Researcher: A tryptophan set in a loop is the landmark of this site on a bacterial Knr4/Smi1-like domain-containing protein. The target sequence is: MDNFWGENFYNHPELTDEMLEVAEKKLGVKLPAEYVELLKQQNGGYTTNFVFPTDQENSWAEDHVPLNELFGIVTDEAVETAQNILDTEYMTEEWGLPERQVLLSGAGHWWITLDYRNGGEPTVRWLDVESDETFELASSFKAFMSRLVAESEFEQF

The binder is a nanobody, and its starting sequence is: QWQLVESGGGLVQAGGSLRLSCTASGFTIGRYPNGWYRQTAGNEREWVAFIVDEKRKGYADSVKGRFTISRDNAKNTVYLQMNSLKPEDTAVYYCATSRDGGIHLAEAVDYWGQGTPVTVSS

Co-folded model of the target and the binder:
Amino acid sequence: MDNFWGENFYNHPELTDEMLEVAEKKLGVKLPAEYVELLKQQNGGYTTNFVFPTDQENSWAEDHVPLNELFGIVTDEAVETAQNILDTEYMTEEWGLPERQVLLSGAGHWWITLDYRNGGEPTVRWLDVESDETFELASSFKAFMSRLVAESEFEQF
Amino acid sequence: QWQLVESGGGLVQAGGSLRLSCTASGFTIGRYPNGWYRQTAGNEREWVAFIVDEKRKGYADSVKGRFTISRDNAKNTVYLQMNSLKPEDTAVYYCATSRDGGIHLAEAVDYWGQGTPVTVSS
Repeated sequence: MDNFWGENFYNHPELTDEMLEVAEKKLGVKLPAEYVELLKQQNGGYTTNFVFPTDQENSWAEDHVPLNELFGIVTDEAVETAQNILDTEYMTEEWGLPERQVLLSGAGHWWITLDYRNGGEPTVRWLDVESDETFELASSFKAFMSRLVAESEFEQF
Repeated sequence: QWQLVESGGGLVQAGGSLRLSCTASGFTIGRYPNGWYRQTAGNEREWVAFIVDEKRKGYADSVKGRFTISRDNAKNTVYLQMNSLKPEDTAVYYCATSRDGGIHLAEAVDYWGQGTPVTVSS
């Protein structure tokens, strides 16, 4: 996907193999290869604004959810950032999220996650704890990425 | 109707402190990212600080170590504690709220307050 990344606002350092190994060990998971490939281009940040079309109305919209940021991997505690998958454990407790998730995007009450609860490769899931809403977006991160649409091409008002 | 109302601005001597408040009505402020911006005459609004939650806070380089953003969910209020104030901190300060994590981008802000002026005398 060309032109995926927008601003690296929090100045995340480039992803190294050491940082990836630390993250996978801390999270207790194997991260999807396509997610790691995206992070090697830019270690998280804002996107050029995408939506994921949905077949069902949800707390965000009638027919989509947003992907305006994608979290990266930051192991250096001196880097102040809102876009770090290593905050998953803290945010899970803070917001009462289900177990075995890795938080990829979101703001407080809503999240897009990798869901590891069923073993094997994770699915991609929408969670909104304000409305007690959750559903699977895609069977894999690869499938999720293949369904993204640039927001400018999706809005047909 | 969602509204944000700032208060606590005023005149203060350099080296002094001031606490700005931003109270939300019509929505629960703690469920969304919040931020503070400031603006001097003839310039664009400058991002100052954000809070998504107690773990995820950030500051512009010009205010790091002097300003602290915080939130009191029981009062539906976001604060900006400004310490060691300098004349260059003189500006109109705006509270901001966004539905997503783009709170540091002015064009991604969904709701603005009316602004509260702060003057720091030398």

Modeller: None of these nanobodies has been made or assayed, so every structure and binding effect is a prediction. Residues are numbered sequentially along each chain, without an antibody numbering scheme.

Researcher: The first round is F50H+R99W. Binder F50, in CDR2, lies against target Y10 and A82. R99, in CDR3, rests on target W60 and hydrogen-bonds through its backbone to target W110. What happens?

Modeller: Predicted binding is far weaker, and the start remains the current lead. No reliable bound arrangement emerges, and this round alone cannot divide the blame between the replacements.

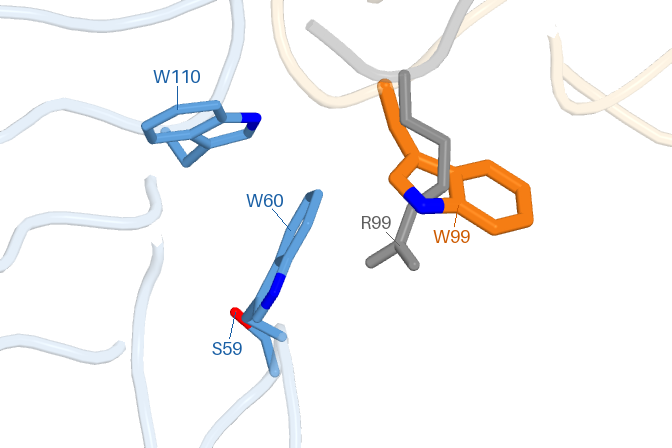
Binder replacement R99W beside target S59, W60 and W110, with the old side chain gray, the new one orange and target residues blue. Dashes in these pictures mark polar contacts in a single prediction; a bond that most other predictions lack is treated as absent in the text.

Researcher: What about G30A in CDR1, where the glycine only grazes target W95?

Modeller: It ranks worse and is dropped. The binder's placement is uncertain, so contacts offer no explanation. Glycine allows backbone shapes that alanine disfavors, and this loop may need one.

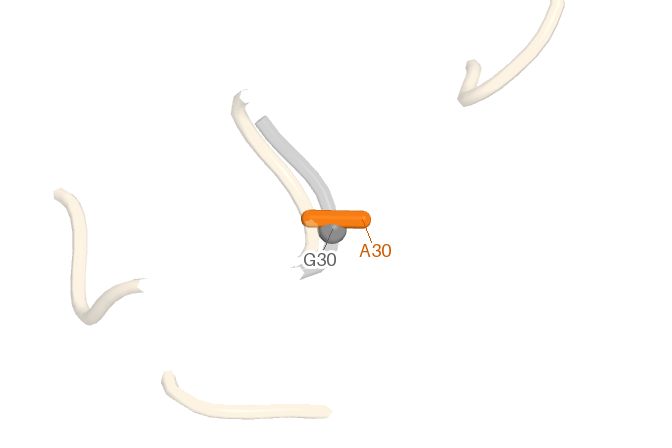
Binder replacement G30A, with no target residue near enough to draw.

Researcher: D53 in CDR2 sits against M91, on a target helix. How does D53I fare?

Modeller: It is predicted to weaken binding, so aspartate stays. Isoleucine might seem a natural partner for methionine, but without a dependable model of the complex, the cause remains open.

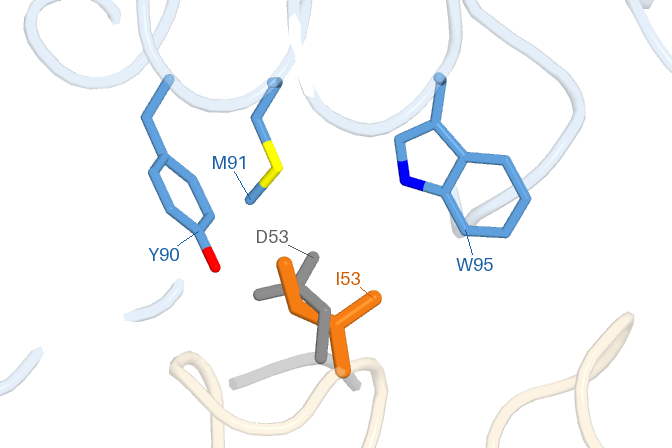
Binder replacement D53I near target Y90, M91 and W95.

Researcher: Next is R56K+L105Y. R56 in CDR2 touches target A82 and M91 and hydrogen-bonds to the A82 backbone. L105 in CDR3 just brushes target E7.

Modeller: The pair ranks far worse and is set aside, with no trustworthy docking geometry. Lysine keeps the charge but lacks arginine's broad, flat hydrogen-bonding group. That could matter, though the tyrosine could also be responsible.

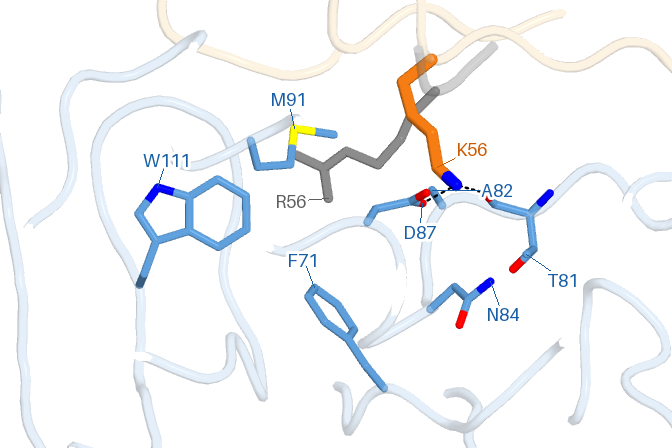
Binder replacement R56K among target residues including T81, A82, D87 and M91.

Researcher: And R99W alone, replacing the arginine that leans on target W60?

Modeller: Predicted binding is reduced, so the start is still the current lead. The complex is again uncertain, but tryptophan may be a poor substitute for a long, flexible, charged side chain here. The larger loss in the first round suggests that F50H adds harm of its own.

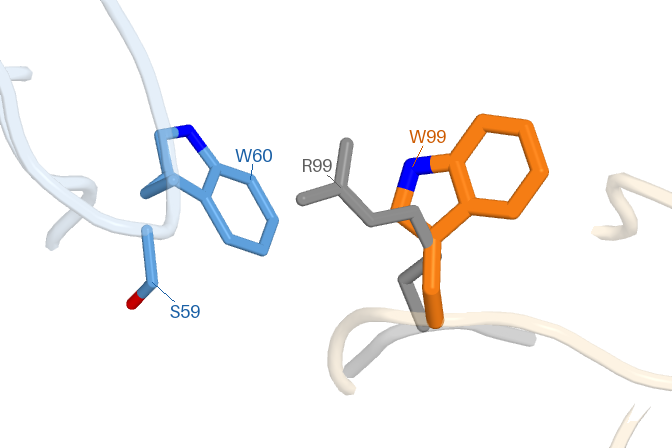
Binder replacement R99W beside target S59 and W60.

Researcher: Consider R31S+G101S. R31 in CDR1 lies against target E130 and forms a salt bridge with it. G101 in CDR3 makes backbone hydrogen bonds to target Y46 and E69.

Modeller: This ranks better and becomes the current lead. S31 hydrogen-bonds to E130 in place of the salt bridge. S101 keeps the backbone bond to Y46, hydrogen-bonds to E69 and touches target A107. Serine may fill space that glycine leaves empty, but neither replacement can be credited separately.

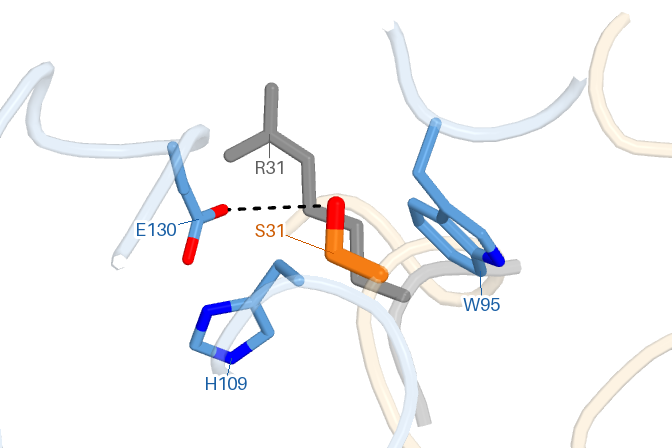
Binder replacement R31S with target W95, H109 and E130.

Researcher: In that design, binder F50 nestles against target F9 and Y10. What does F50V do?

Modeller: It is predicted to be harmful, and phenylalanine is retained. Valine makes no lasting target contact, probably because it is too short to reach those two loop aromatics. Elsewhere, binder Y32 loses its hydrogen bond to target E130, and binder S101 loses contact with target A107.

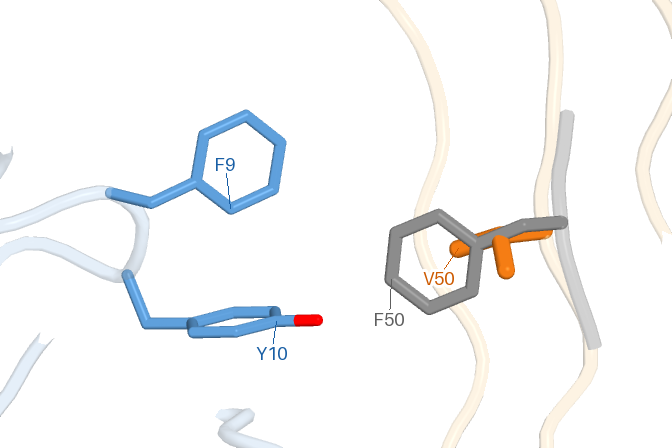
Binder replacement F50V beside target F9 and Y10.

Researcher: How about R99L? In the current lead, the arginine rests on target W60 and hydrogen-bonds to that residue's backbone, while its own backbone bonds to target W110.

Modeller: Predicted binding is much weaker, so R99 stays. No convincing bound position appears. Leucine's side chain cannot donate a hydrogen bond to the W60 backbone, which plausibly contributes.

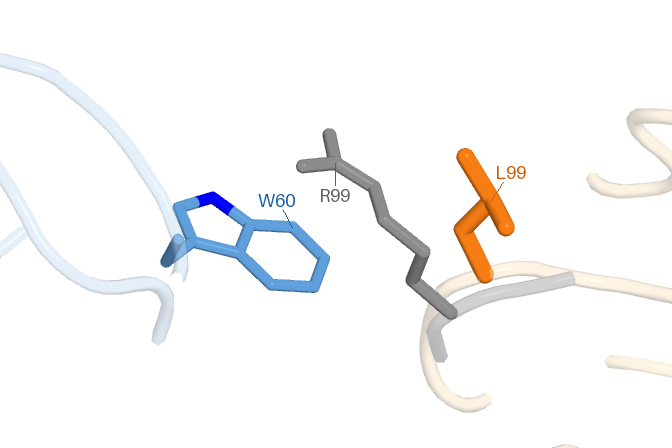
Binder replacement R99L next to target W60.

Researcher: L105 in CDR3 has no persistent contact with the target. What comes of L105N?

Modeller: Predicted binding is improved, and N105 joins the current lead. Asparagine has no persistent contact either, although binder D100 now touches target W110. Direct contacts do not explain the gain; an indirect effect on the shape of CDR3 is one possibility.

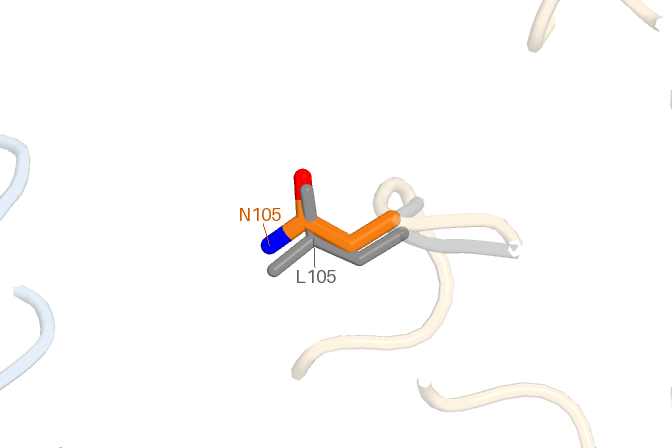
Binder replacement L105N, with no target residue within drawing range.

Researcher: Then S101V, where the serine hydrogen-bonds to target E69 and, through its backbone, to target Y46?

Modeller: It is predicted to strengthen binding and is carried forward. Valine fits against target Y46, E69 and A107, suggesting that filling this space is worth more than those hydrogen bonds. Binder D100 also gains contact with target W60 and no longer sits close to the negative charge of E69, which may ease repulsion.

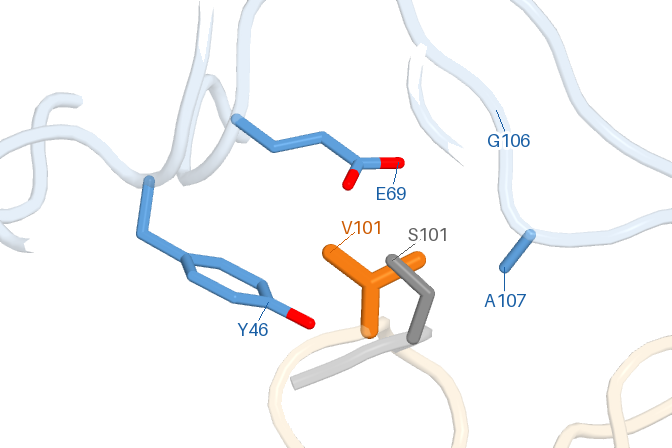
Binder replacement S101V among target Y46, E69, G106 and A107.

Researcher: Binder D53 now touches target M91 and hydrogen-bonds to target W95. What is the effect of D53N?

Modeller: It ranks far worse, leaving the current lead in place. Asparagine keeps the M91 contact but lacks the bond to W95, so it may give up an interaction without adding packing. Binder R56 actually gains contacts with target E69, F71 and A82, including a salt bridge to E69, so the contacts do not readily explain so large a loss.

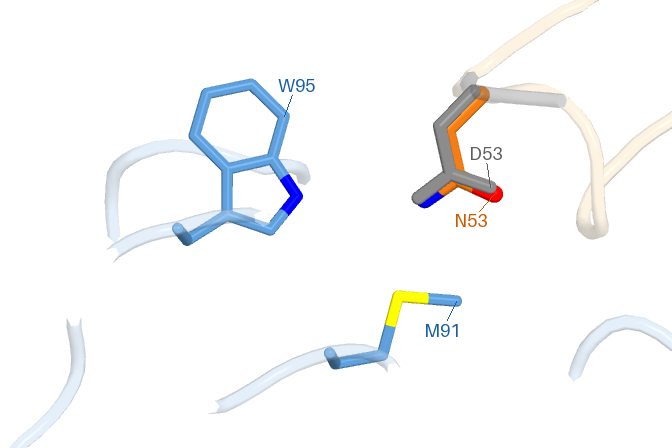
Binder replacement D53N beside target M91 and W95.

Researcher: What of R99M? The arginine still has its packing and hydrogen bond with target W60, plus its backbone bond to target W110.

Modeller: Predicted binding is weaker, and arginine is kept. Methionine lies on W60, but both hydrogen bonds disappear. Taken with tryptophan and leucine, this suggests that packing alone is insufficient, and that the position benefits from arginine's reach and polar tip.

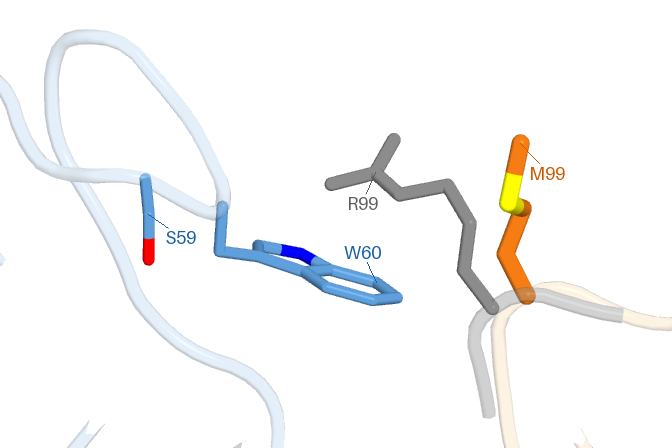
Binder replacement R99M with target S59 and W60.

Researcher: Take D100F+G102Y in CDR3. D100 contacts target W60 and W110 and hydrogen-bonds to target N68, while G102 only skims target Y46.

Modeller: Predicted binding is greatly reduced, and neither is adopted. F100 meets target W60, P66 and N68 without the hydrogen bond, and Y102 still hardly reaches Y46. Binder F50 loses contact with target F9, binder V101 with Y46, and binder H104 loses its hydrogen bond to target E7. The added bulk may shift the wider interface, though either ring could be the cause.

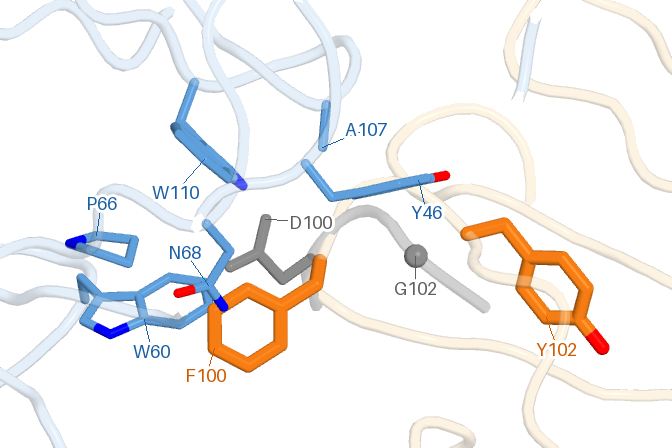
Binder replacements D100F+G102Y with target Y46, W60, P66, N68, A107 and W110.

Researcher: How does D53V compare with the aspartate, which touches target M91 and bonds to target W95?

Modeller: It ranks far worse and is discarded. Valine touches both M91 and W95, but its side chain cannot hydrogen-bond. Its modest packing seemingly fails to repay the lost bond.

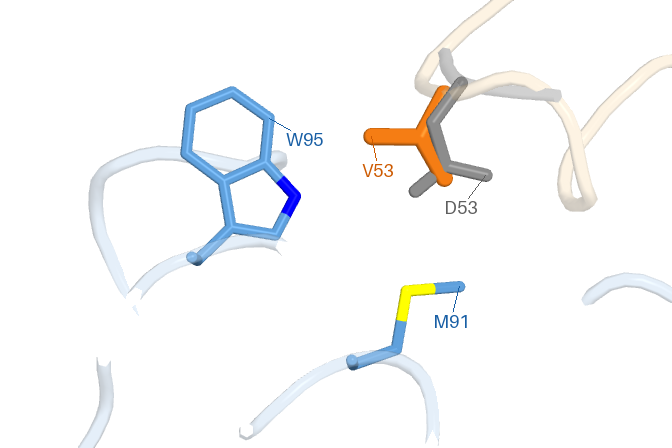
Binder replacement D53V beside target M91 and W95.

Researcher: And D53L, starting from those same aspartate contacts with target M91 and W95?

Modeller: Predicted binding is stronger, making this the current lead. Leucine reaches target A82, M91, A107 and W111. It branches farther from the backbone than valine or isoleucine, which may let it fit this nonpolar patch, although the isoleucine result comes from an earlier lead.

The surroundings adjust too. Binder R56 gains a salt bridge to target D87, while binder K55 loses contact with it. Binder S31 trades its packing against target H109 and its bond to target E130 for a backbone-to-backbone bond with H109. Binder E54 comes near the like charge of target E94, a possible cost.

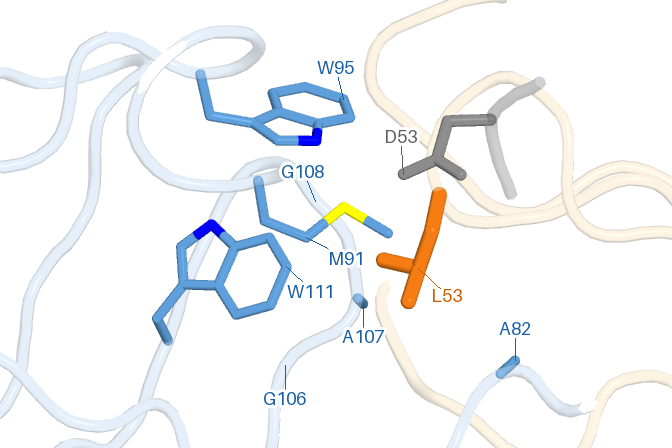
Binder replacement D53L among target residues including A82, M91, W95, A107 and W111.

Researcher: Which design is best overall?

Modeller: The one carrying R31S+D53L+G101V+L105N relative to the start. It ranks far better than the start, and its interface is predicted with confidence. Its sequence is: QWQLVESGGGLVQAGGSLRLSCTASGFTIGSYPNGWYRQTAGNEREWVAFIVLEKRKGYADSVKGRFTISRDNAKNTVYLQMNSLKPEDTAVYYCATSRDVGIHNAEAVDYWGQGTPVTVSS

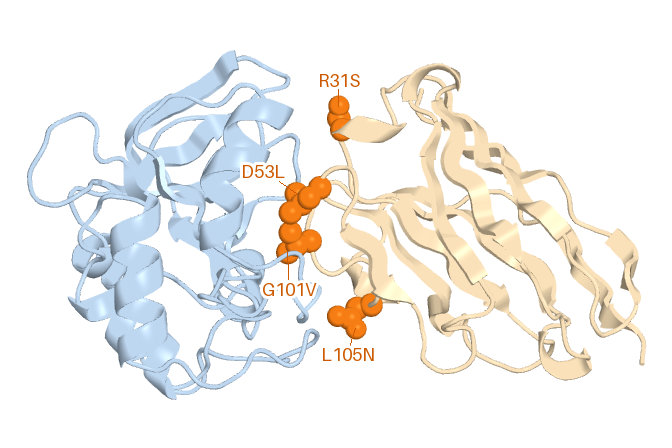
The whole final complex, with the target pale blue, the binder pale orange and side chains that differ from the start as orange spheres.

Researcher: What does this target want from a binder?

Modeller: The predictions favor nonpolar side chains of particular shapes: leucine at binder position 53 against target A82, M91, A107 and W111, valine at 101 against target Y46, E69 and A107, and phenylalanine at 50 to reach target F9 and Y10. Around target W60, they favor arginine at 99, which both packs and hydrogen-bonds. At 105, asparagine is preferred to leucine for reasons that remain unclear.

Binder S31, R56 and D100 add modelled polar links to target H109, D87 and N68 respectively, though their rankings come only from paired replacements. Binder Y32, P33, W47 and H104 also line the interface, but no round varies them.

The predictions argue against isoleucine, valine or asparagine at 53, shrinking F50 to valine, swapping R99 for a hydrophobic residue, alanine at 30, and aromatic rings at 100 and 102 together. They favor added hydrophobic surface where its shape fits, with the hydrogen bonds around target W60 left intact.